Mutating a Nanobody Against a STAS/SEC14 Domain-Containing Protein

The target is a STAS/SEC14 domain-containing protein.

Target sequence: MIALIEGLPPGTLGFRAHGQVTAEDYENIVVPDVEAAFALNRKLRLLYVTADDFTGFDPGAMWDDAKLSLRHFSGWDRVALVTDVVWLRGTAMAFSFAIPAQFRLFHGADIEEATRWITAP

Starting nanobody (the binder): QVQLQESGGGLVQAGGSLRLSCAASGRTSNLYTMGWFRQAPGKEREFVAAVRWRDGITYYADSVKGRFTISRDNAKNTVFLQMNSLKPEDTAVYYCAGTVVLPRSGSDELRSYWGKGTQVTVSS

Here is the predicted structure of the unmutated complex.
Amino acid sequence: MIALIEGLPPGTLGFRAHGQVTAEDYENIVVPDVEAAFALNRKLRLLYVTADDFTGFDPGAMWDDAKLSLRHFSGWDRVALVTDVVWLRGTAMAFSFAIPAQFRLFHGADIEEATRWITAP
Amino acid sequence: QVQLQESGGGLVQAGGSLRLSCAASGRTSNLYTMGWFRQAPGKEREFVAAVRWRDGITYYADSVKGRFTISRDNAKNTVFLQMNSLKPEDTAVYYCAGTVVLPRSGSDELRSYWGKGTQVTVSS
């Protein structure tokens, strides 16, 4: 399940992941929101947070995330991933080069710092 | 700063082989992953292969598994892509890329670096 993080400035999107994230979560929530934002902005910033009940992504969600990210290869300015999930942090370290963006990993305790960084000029 | 320089591209007939090289220079002490992407005209950039620098764990796109092999020479800060059984659909500009992990207060900064690319053309 994906919830929107509200209160972010224009051009910055936020998502909070709960439980298992599905292809339907991406197709119904993430993809439309990101595509609508790219219609108004050349560059986007992304704040992505895993909740304590997060368990992972189904394969369709991972495929949809990859397609969306690469469709807008040069459109990402900053990406903040806030997670304590070890395998997800390792995946980000291994594959963050797929996108030419400023990318930072934060632990859950540092969500306020992540929010300041993603919204800073 | 890290600079990446590709070499080894060219024209080859289908079924042939090429070996690409990518040399990293500059501040390379924090390299985490190096790898290859490719982009054909009118298509989106596509992951090809990567190797994790310290332990040699490799990753491949399904479209190249069994045909391409990524390897590294840590002493020369160089990664190689051996491309066998080439097909016309492998025609693309091949980009070398790398990730550096920089510890920060409260975060880890992931910086990526890209080469200028090298053309691979596979004729039928």
């Amino acid at each position: 399940m994906i919830a929107l993080i509200e209160g972010l400035p224009p051009g910055t999107l936020g998502f909070r992941a709960h439980g298992q994230v599905t292809a339907e979560d991406y197709e119904n929530i993430v993809v439309p929101d990101v595509e609508a934002a790219f219609a108004l902005n050349r560059k986007l910033r992304l704040l992505y947070v895993t909740a304590d009940d997060f368990t992972g992504f189904d394969p369709g969600a991972m495929w949809d995330d990859a397609k969306l990210s690469l469709r807008h290869f040069s459109g990402w300015d900053r990406v903040a991933l806030v997670t304590d999930v070890v395998w997800l942090r390792g995946t980000a370290m291994a594959f963050s080069f797929a996108i030419p963006a400023q990318f930072r990993l934060f632990h859950g305790a540092d969500i306020e710092e992540a929010t300041r960084w993603i919204t800073a000029p | 700063q890290v600079q990446l320089q590709e070499s080894g591209g060219g024209l080859v007939q289908a079924g042939g082989s090429l070996r690409l090289s990518c040399a990293a220079s500059g501040r390379t002490s924090n390299l985490y992953t190096m790898g290859w992407f490719r982009q054909a005209p009118g298509k989106e950039r596509e992951f090809v292969a990567a190797v994790r620098w310290r332990d040699g764990i490799t990753y491949y796109a399904d479209s190249v598994k069994g045909r391409f092999t990524i390897s590294r020479d840590n002493a020369k800060n160089t990664v190689f892509l051996q491309m066998n059984s080439l097909k016309p659909e492998d025609t693309a500009v091949y980009y070398c890329a790398g990730t550096v992990v920089l510890p920060r207060s409260g975060s880890d900064e992931l910086r990526s670096y890209w080469g200028k690319g090298t053309q691979v053309t596979v004729s039928s």

Every structure, contact and outcome given here is a model's prediction, and none has been measured in an experiment.

1. Problem: The working design is the starting nanobody. The candidate is G35N + Y59N + A97I + S112P. In the binder, A97 and S112 (both CDR3) pack on target F97, Y59 (CDR2) packs on target F95, and G35 (CDR1) only grazes target F97. Does the candidate gain or lose predicted affinity? Solution: It loses, by a large predicted margin. The model offers no reliable pose, so contacts cannot explain the drop. Rigid proline and bulkier isoleucine may disturb CDR3, but four mutations came together and none can be singled out.

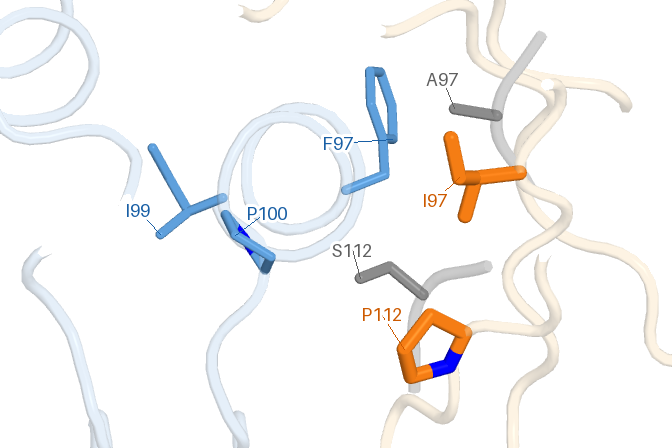
Close-up of S112P and A97I with target F97, I99 and P100; old side chains are gray, new ones orange and target residues blue. Dashes in these pictures mark polar contacts in a single prediction; a bond that most other predictions lack is treated as absent in the text.

2. Problem: The candidate is S107G + S112R, both in CDR3. Binder S107 packs on target R104 and F106, while binder S112 packs on target F97. Does it show enhanced predicted affinity over the working design? Solution: No, greatly diminished in the prediction. Again there is no dependable pose to read. A plausible inference is that a long, charged arginine suits the space beside aromatic F97 poorly, though the loss of the serine side chain at 107 could contribute too.

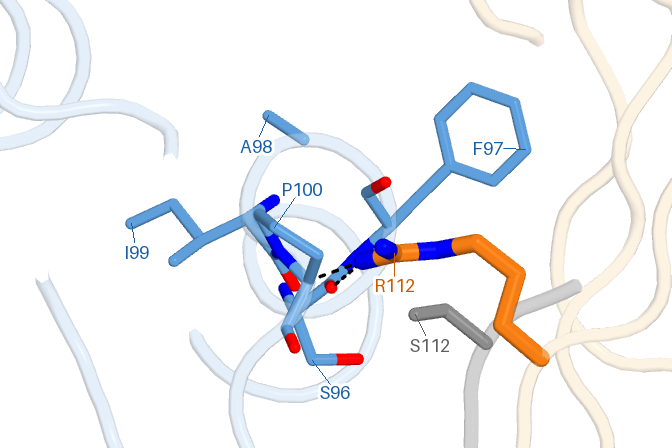
Close-up of S112R with target S96, F97, A98, I99 and P100.

3. Problem: The candidate is T33I + A50F + T99E + S107L. Binder T33 (CDR1) packs on target F97, A50 (CDR2) lies just within reach of it, and T99 (CDR3) makes a hydrogen bond to its backbone. Binder S107 packs on target R104 and F106. Does the candidate retain, exceed or fall short of the working design's predicted binding? Solution: It falls far short in the prediction. The pose is too uncertain to interpret. Glutamate puts a negative charge beside F97, which probably suits that ring badly, but the other three mutations share the blame.

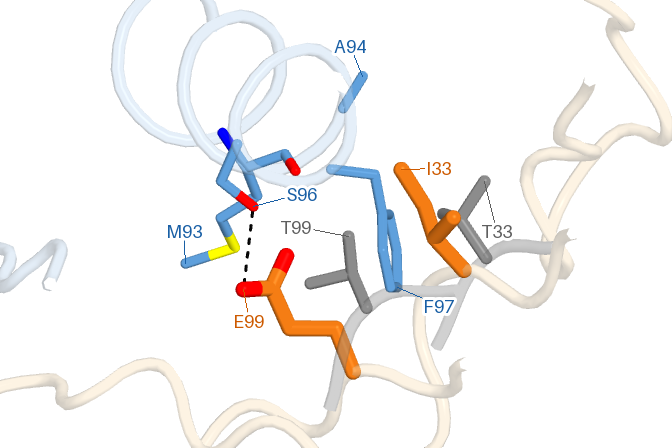
Close-up of T99E and T33I with target M93, A94, S96 and F97.

4. Problem: The candidate is Y32F + L110G. Binder Y32 (CDR1) packs on target M93 and A94. Binder L110 (CDR3) packs on target A92, M93, S96, F103 and L105, and shares a backbone-to-backbone hydrogen bond with F103. A binder at least as good as the working design is needed; is this candidate predicted to clear that bar? Solution: No, it is predicted to fall short. F32 keeps both of the tyrosine's contacts. G110 keeps the backbone bond but none of the packing, so the missing leucine side chain is the likelier cause, though the pair was not separated.

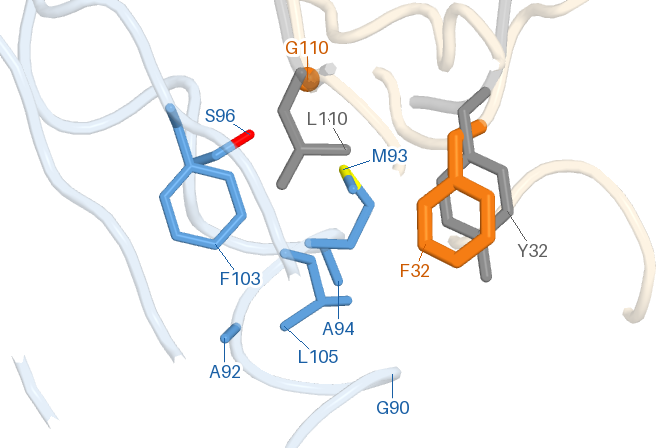
Close-up of L110G and Y32F with target G90, A92, M93, A94, S96, F103 and L105.

5. Problem: The candidate is Y32S + S112N. Binder Y32 packs on target M93 and A94, and binder S112 packs on target F97. What is the predicted verdict on binding? Solution: Unfavourable; predicted binding goes down. N112 still packs on F97 and adds hydrogen bonds to S96 and to the backbone of S96 and F97. S32, however, only brushes M93, and binder W114 (framework) loses its packing on target A98. Small serine probably cannot replace tyrosine's broad ring, and the new hydrogen bonds do not make up the difference.

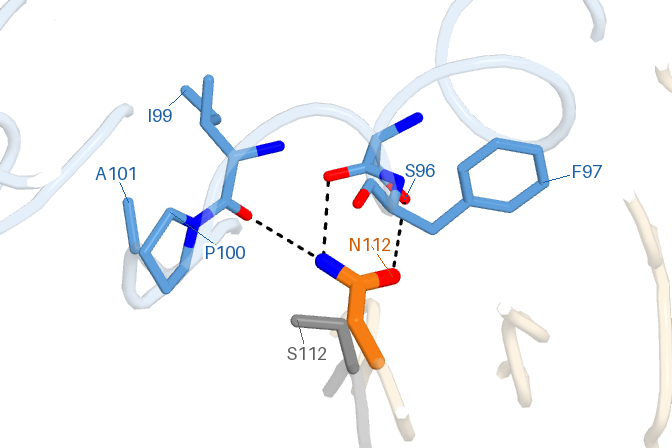
Close-up of S112N with target S96, F97, I99, P100 and A101.

6. Problem: The candidate is Y59R + S112T. Binder Y59 packs on target F95, and binder S112 on target F97. Is the candidate a weaker or stronger partner for the target? Solution: Much weaker, by prediction. No trustworthy pose comes back, so the contacts give no explanation. Trading an aromatic ring for a charged chain beside F95 is a likely problem, but threonine at 112 cannot be cleared.

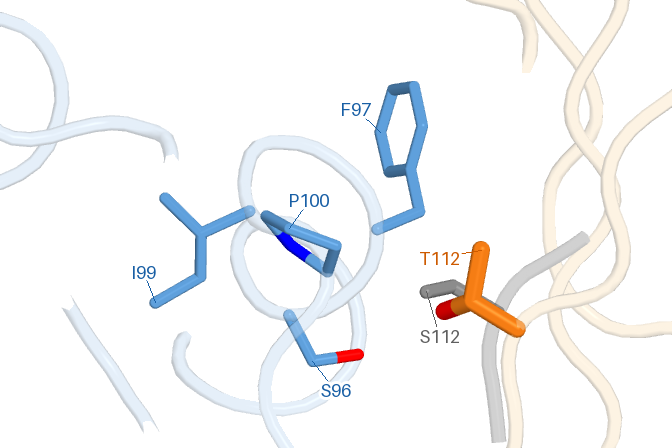
Close-up of S112T with target S96, F97, I99 and P100.

7. Problem: The candidate is G98I + S107R, both in CDR3. Binder G98 scarcely meets target F97, while binder S107 packs on target R104 and F106. Does the candidate gain or lose predicted affinity against the working design? Solution: It loses heavily in the prediction, and the pose is unreliable. R107 would bring a positive charge towards target R104, which is also positive, so repulsion is a reasonable inference. The effect of isoleucine at 98 remains unknown.

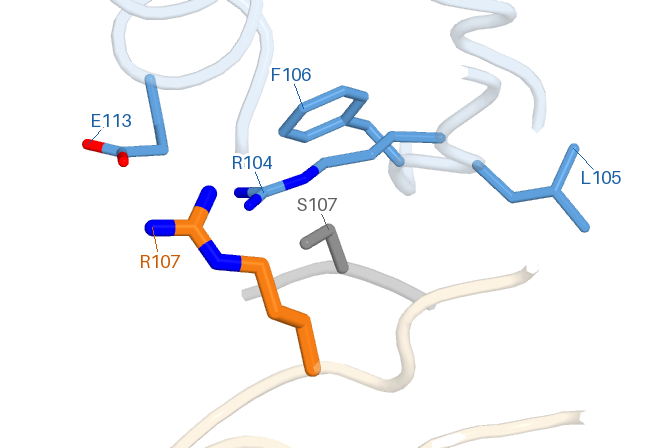
Close-up of S107R, laid onto the earlier design's pose, with target R104, L105, F106 and E113.

8. Problem: The candidate is G35F + L110F. Binder G35 barely reaches target F97. Binder L110 packs on target A92, M93, S96, F103 and L105, with its backbone bonded to that of F103. Does the candidate show enhanced predicted affinity? Solution: No, it is predicted to be strongly diminished. The model cannot place it with confidence. Both new side chains are bulkier than the old ones, so crowding is a fair guess, with no way to tell which matters more.

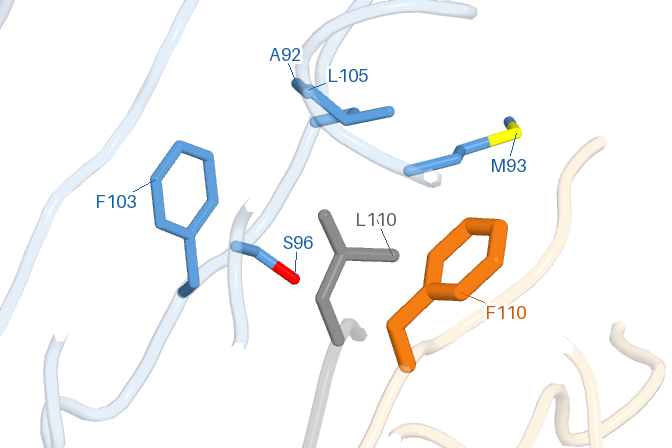
Close-up of L110F, laid onto the earlier design's pose, with target A92, M93, S96, F103 and L105.

9. Problem: The candidate is G106R + L110M, both in CDR3. Binder G106 lies near target L105, F106 and D110 with hardly any contact, and binder L110 has the broad packing just described. Does the candidate retain, exceed or fall short of the working design's predicted binding? Solution: It exceeds it in the prediction, and both mutations are carried forward. R106 packs on target D110 and E113 and forms a salt bridge with D110. M110 keeps its backbone bond and all its packing except that on A92. The new pairing of opposite charges is the likely gain.

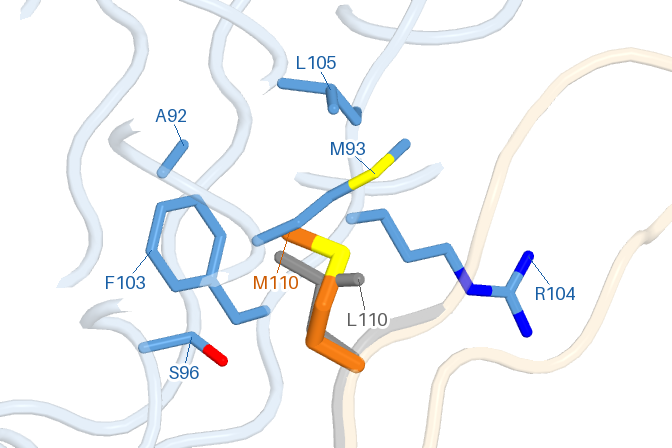
Close-up of L110M with target A92, M93, S96, F103, R104 and L105.

10. Problem: The candidate is A97S + T99R. Binder A97 packs on target F97. Binder T99 now makes hydrogen bonds to target S96 and to the backbone of F97. Is the candidate predicted to be at least as good as the working design? Solution: No, it is predicted to fall short. S97 merely touches A98, while R99 moves to F95 and the backbone of A92. Binder T33 and S112 also lose their packing on F97. A large charged residue at 99 probably disrupts the cluster around that ring, and a new salt bridge from binder E44 to target R71 does not compensate.

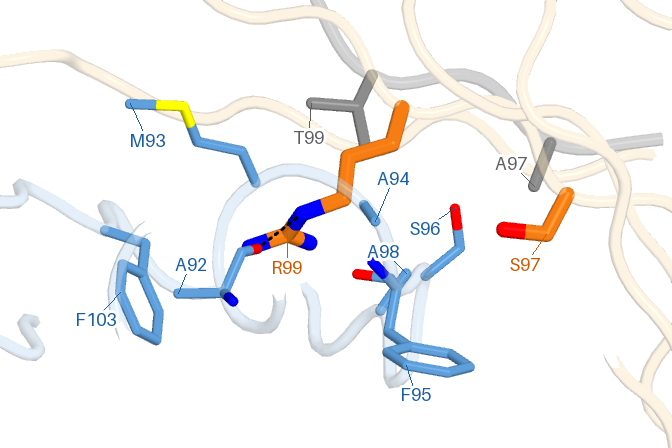
Close-up of T99R and A97S with target A92, M93, A94, F95, S96, A98 and F103.

11. Problem: The candidate is Y32R + Y59E + T99S + D108Y. Binder Y32 packs on target M93 and A94, Y59 on F95, and T99 hydrogen-bonds to S96 and the backbone of F97. Binder D108 (CDR3) has a salt bridge with target R89, packing on M93 and a backbone-to-backbone bond with L105. What is the predicted verdict? Solution: Strongly unfavourable; predicted binding drops sharply. R32 loses A94, S99 packs on F97 without the hydrogen bonds, and Y108 loses only the salt bridge. E59 still packs on F95. These modest changes do not fully explain so large a fall.

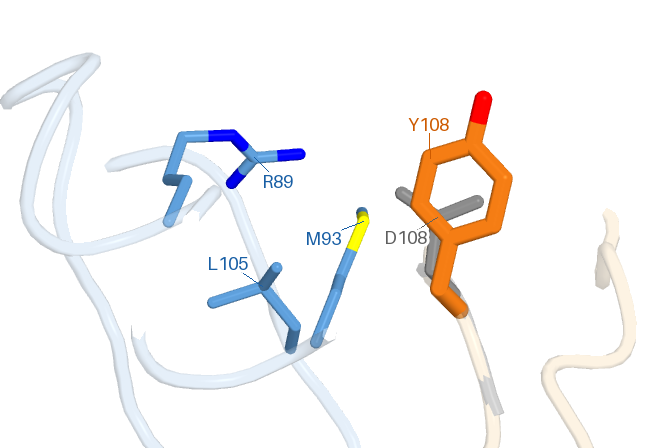
Close-up of D108Y with target R89, M93 and L105.

12. Problem: The candidate is T99L + E109M. Binder T99 hydrogen-bonds to target S96 and the backbone of F97, and binder E109 (CDR3) packs on target R104 and forms a salt bridge with it. Is the candidate a weaker or stronger partner? Solution: Far weaker, the model predicts, without a pose that can be trusted. Leucine is larger than threonine and may crowd the area near F97, but the contacts cannot confirm this or separate the two mutations.

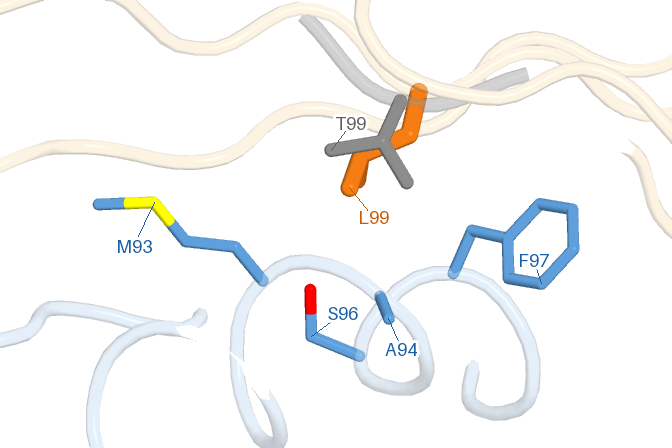
Close-up of T99L with target M93, A94, S96 and F97.

13. Problem: The candidate is A97G + E109S. Binder A97 packs on target F97, and binder E109 holds target R104 by packing and a salt bridge. Does the candidate gain or lose predicted affinity? Solution: Neither; the prediction is about level, and the working design stays unchanged. G97 hardly meets F97, and S109 offers R104 a hydrogen bond instead of a salt bridge. Binder E44 (framework) gains a salt bridge with target R71, which may offset the losses.

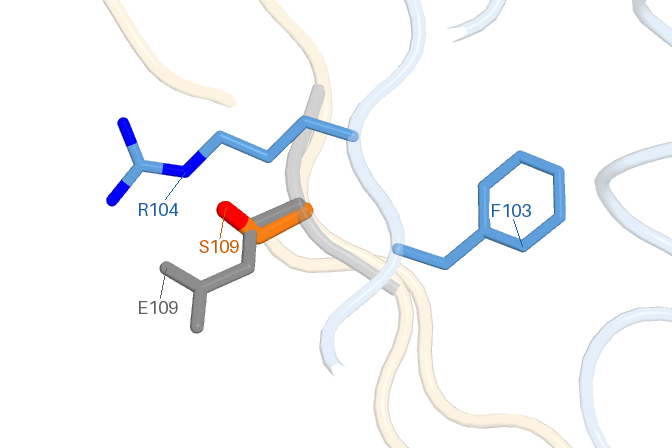
Close-up of E109S with target F103 and R104.

14. Problem: The candidate is G98L + S107F. Binder G98 scarcely meets target F97, and binder S107 packs on target R104 and F106. Does the candidate show enhanced predicted affinity? Solution: Yes, enhanced in the prediction, and both mutations are carried forward. F107 packs on the same two residues, and L98 adds little. Binder R106 gains a salt bridge with target E113. Binder E109 loses target R104, but binder R104 no longer sits close to that like charge. The larger aromatic side chain at 107 probably suits F106 better, though it was not tested alone.

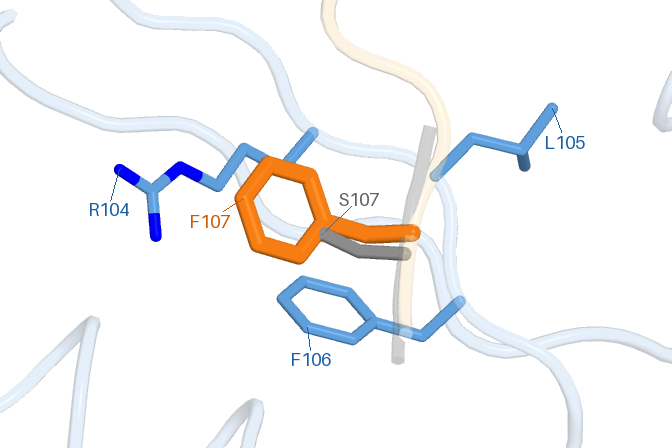
Close-up of S107F with target R104, L105 and F106.

15. Problem: The candidate is L98W + F107S. Binder L98 has only slight contact with target F97, while binder F107 packs on target R104 and F106. Does the candidate retain, exceed or fall short of the working design's predicted binding? Solution: It falls short in the prediction. W98 finds no steady contact. S107 still reaches both residues and binder E109 recovers its salt bridge with target R104, yet binder R104 is again near that like charge. Losing the aromatic ring at 107 is a likely factor, but tryptophan may also contribute.

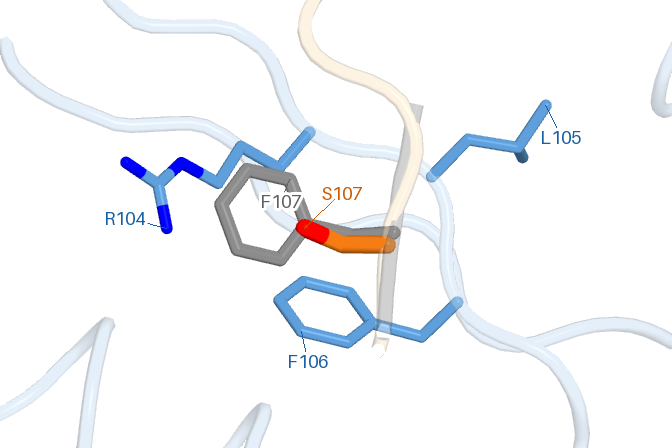
Close-up of F107S with target R104, L105 and F106.

16. Problem: The candidate is L98G + T99V + D108L + M110L, all in CDR3. Binder L98 barely meets target F97, and T99 hydrogen-bonds to S96. Binder D108 has its salt bridge with target R89, packing on M93 and backbone bond with L105. Binder M110 packs on A92, M93, S96, F103 and L105. Is the candidate predicted to be at least as good as the working design? Solution: Yes, and it is predicted to surpass it; all four mutations are carried forward. V99 packs on F97. L108 gives up R89 and M93 but packs on L105, keeping the backbone bond. L110 retains every contact. Nonpolar side chains probably suit F97 and L105, though no single mutation earns the credit.

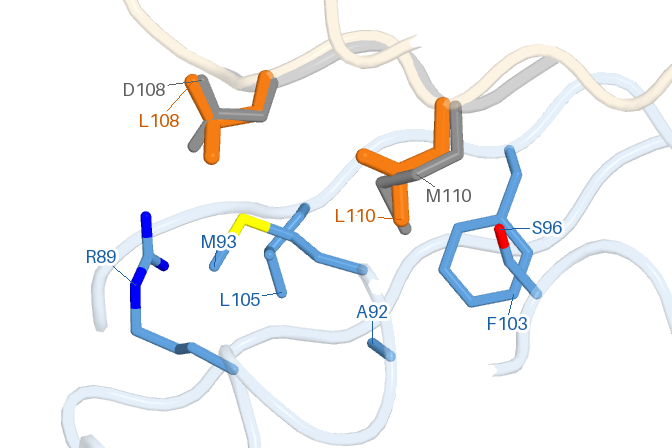
Close-up of M110L and D108L with target R89, A92, M93, S96, F103 and L105.

17. Problem: The candidate is V99T + F107S. Binder V99 packs on target F97, and binder F107 on target R104 and F106. What is the predicted verdict? Solution: Strongly unfavourable; predicted binding falls a long way. T99 swaps its packing for a hydrogen bond to the backbone of F97. S107 keeps its two contacts, but binder R106 loses its salt bridge with target E113. Replacing two nonpolar side chains with small polar ones probably weakens the hold on this greasy surface.

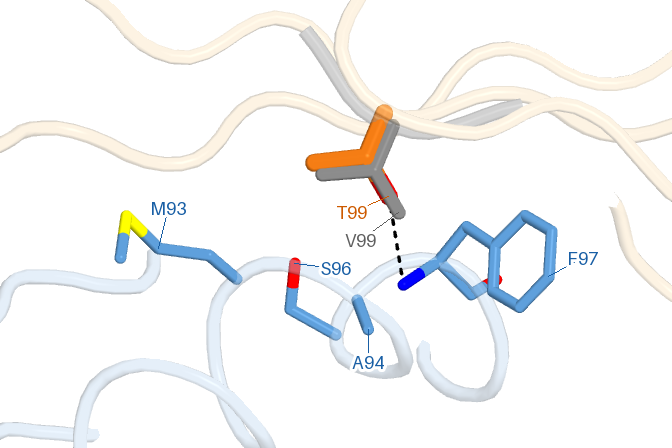
Close-up of V99T with target M93, A94, S96 and F97.

18. Problem: The candidate is F107V + L110Y. Binder F107 packs on target R104 and F106, and binder L110 on target A92, M93, S96, F103 and L105. Is the candidate a weaker or stronger partner? Solution: Much weaker, according to the prediction, with no reliable pose. Valine is smaller than phenylalanine, and tyrosine is bulkier and more polar than leucine, so both may fit poorly; the contacts cannot say which matters more.

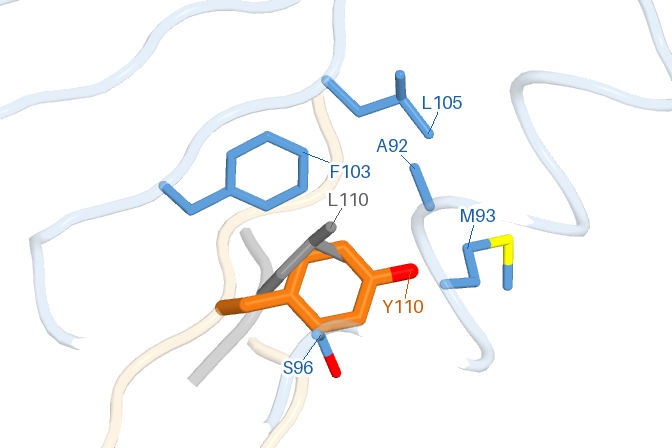
Close-up of L110Y with target A92, M93, S96, F103 and L105.

The overall best is the candidate from problem 16, predicted to bind far better than the starting nanobody, from which it differs by T99V + G106R + S107F + D108L.

Final nanobody: QVQLQESGGGLVQAGGSLRLSCAASGRTSNLYTMGWFRQAPGKEREFVAAVRWRDGITYYADSVKGRFTISRDNAKNTVFLQMNSLKPEDTAVYYCAGVVVLPRSRFLELRSYWGKGTQVTVSS

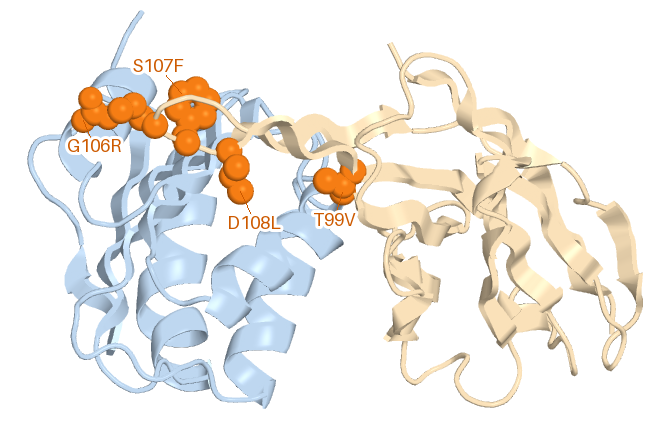
The whole final complex, with the target in pale blue, the binder in pale orange and the side chains that differ from the start as orange spheres.

What this target wants from a binder, as far as the predictions show, is a mostly nonpolar CDR3 with well-placed charge at its edge. They favor leucine at 110, set among target A92, M93, S96, F103 and L105; glycine, phenylalanine and tyrosine there all came in losing candidates, and methionine was carried only until leucine returned. They favor valine at 99 against F97, where glutamate, arginine, serine and leucine all appeared in losses. Phenylalanine at 107 faces R104 and F106, and both returns to serine lost ground, each alongside another mutation. Leucine at 108 suits L105, even without the salt bridge to R89. Arginine at 106 answers the acidic D110 and E113.

Around this core, the predictions favor keeping tyrosine at 32 and 59, for M93, A94 and F95, and small serine at 112 beside F97; every replacement tried there came in a losing candidate. Glycine at 98 looks sufficient. The salt bridge from binder E109 to target R104 seems dispensable, since the final design lacks it. What to avoid is bulk or charge crowded against F97, and positive charge at 107 near R104. Most mutations were tested in groups, so these preferences remain tentative.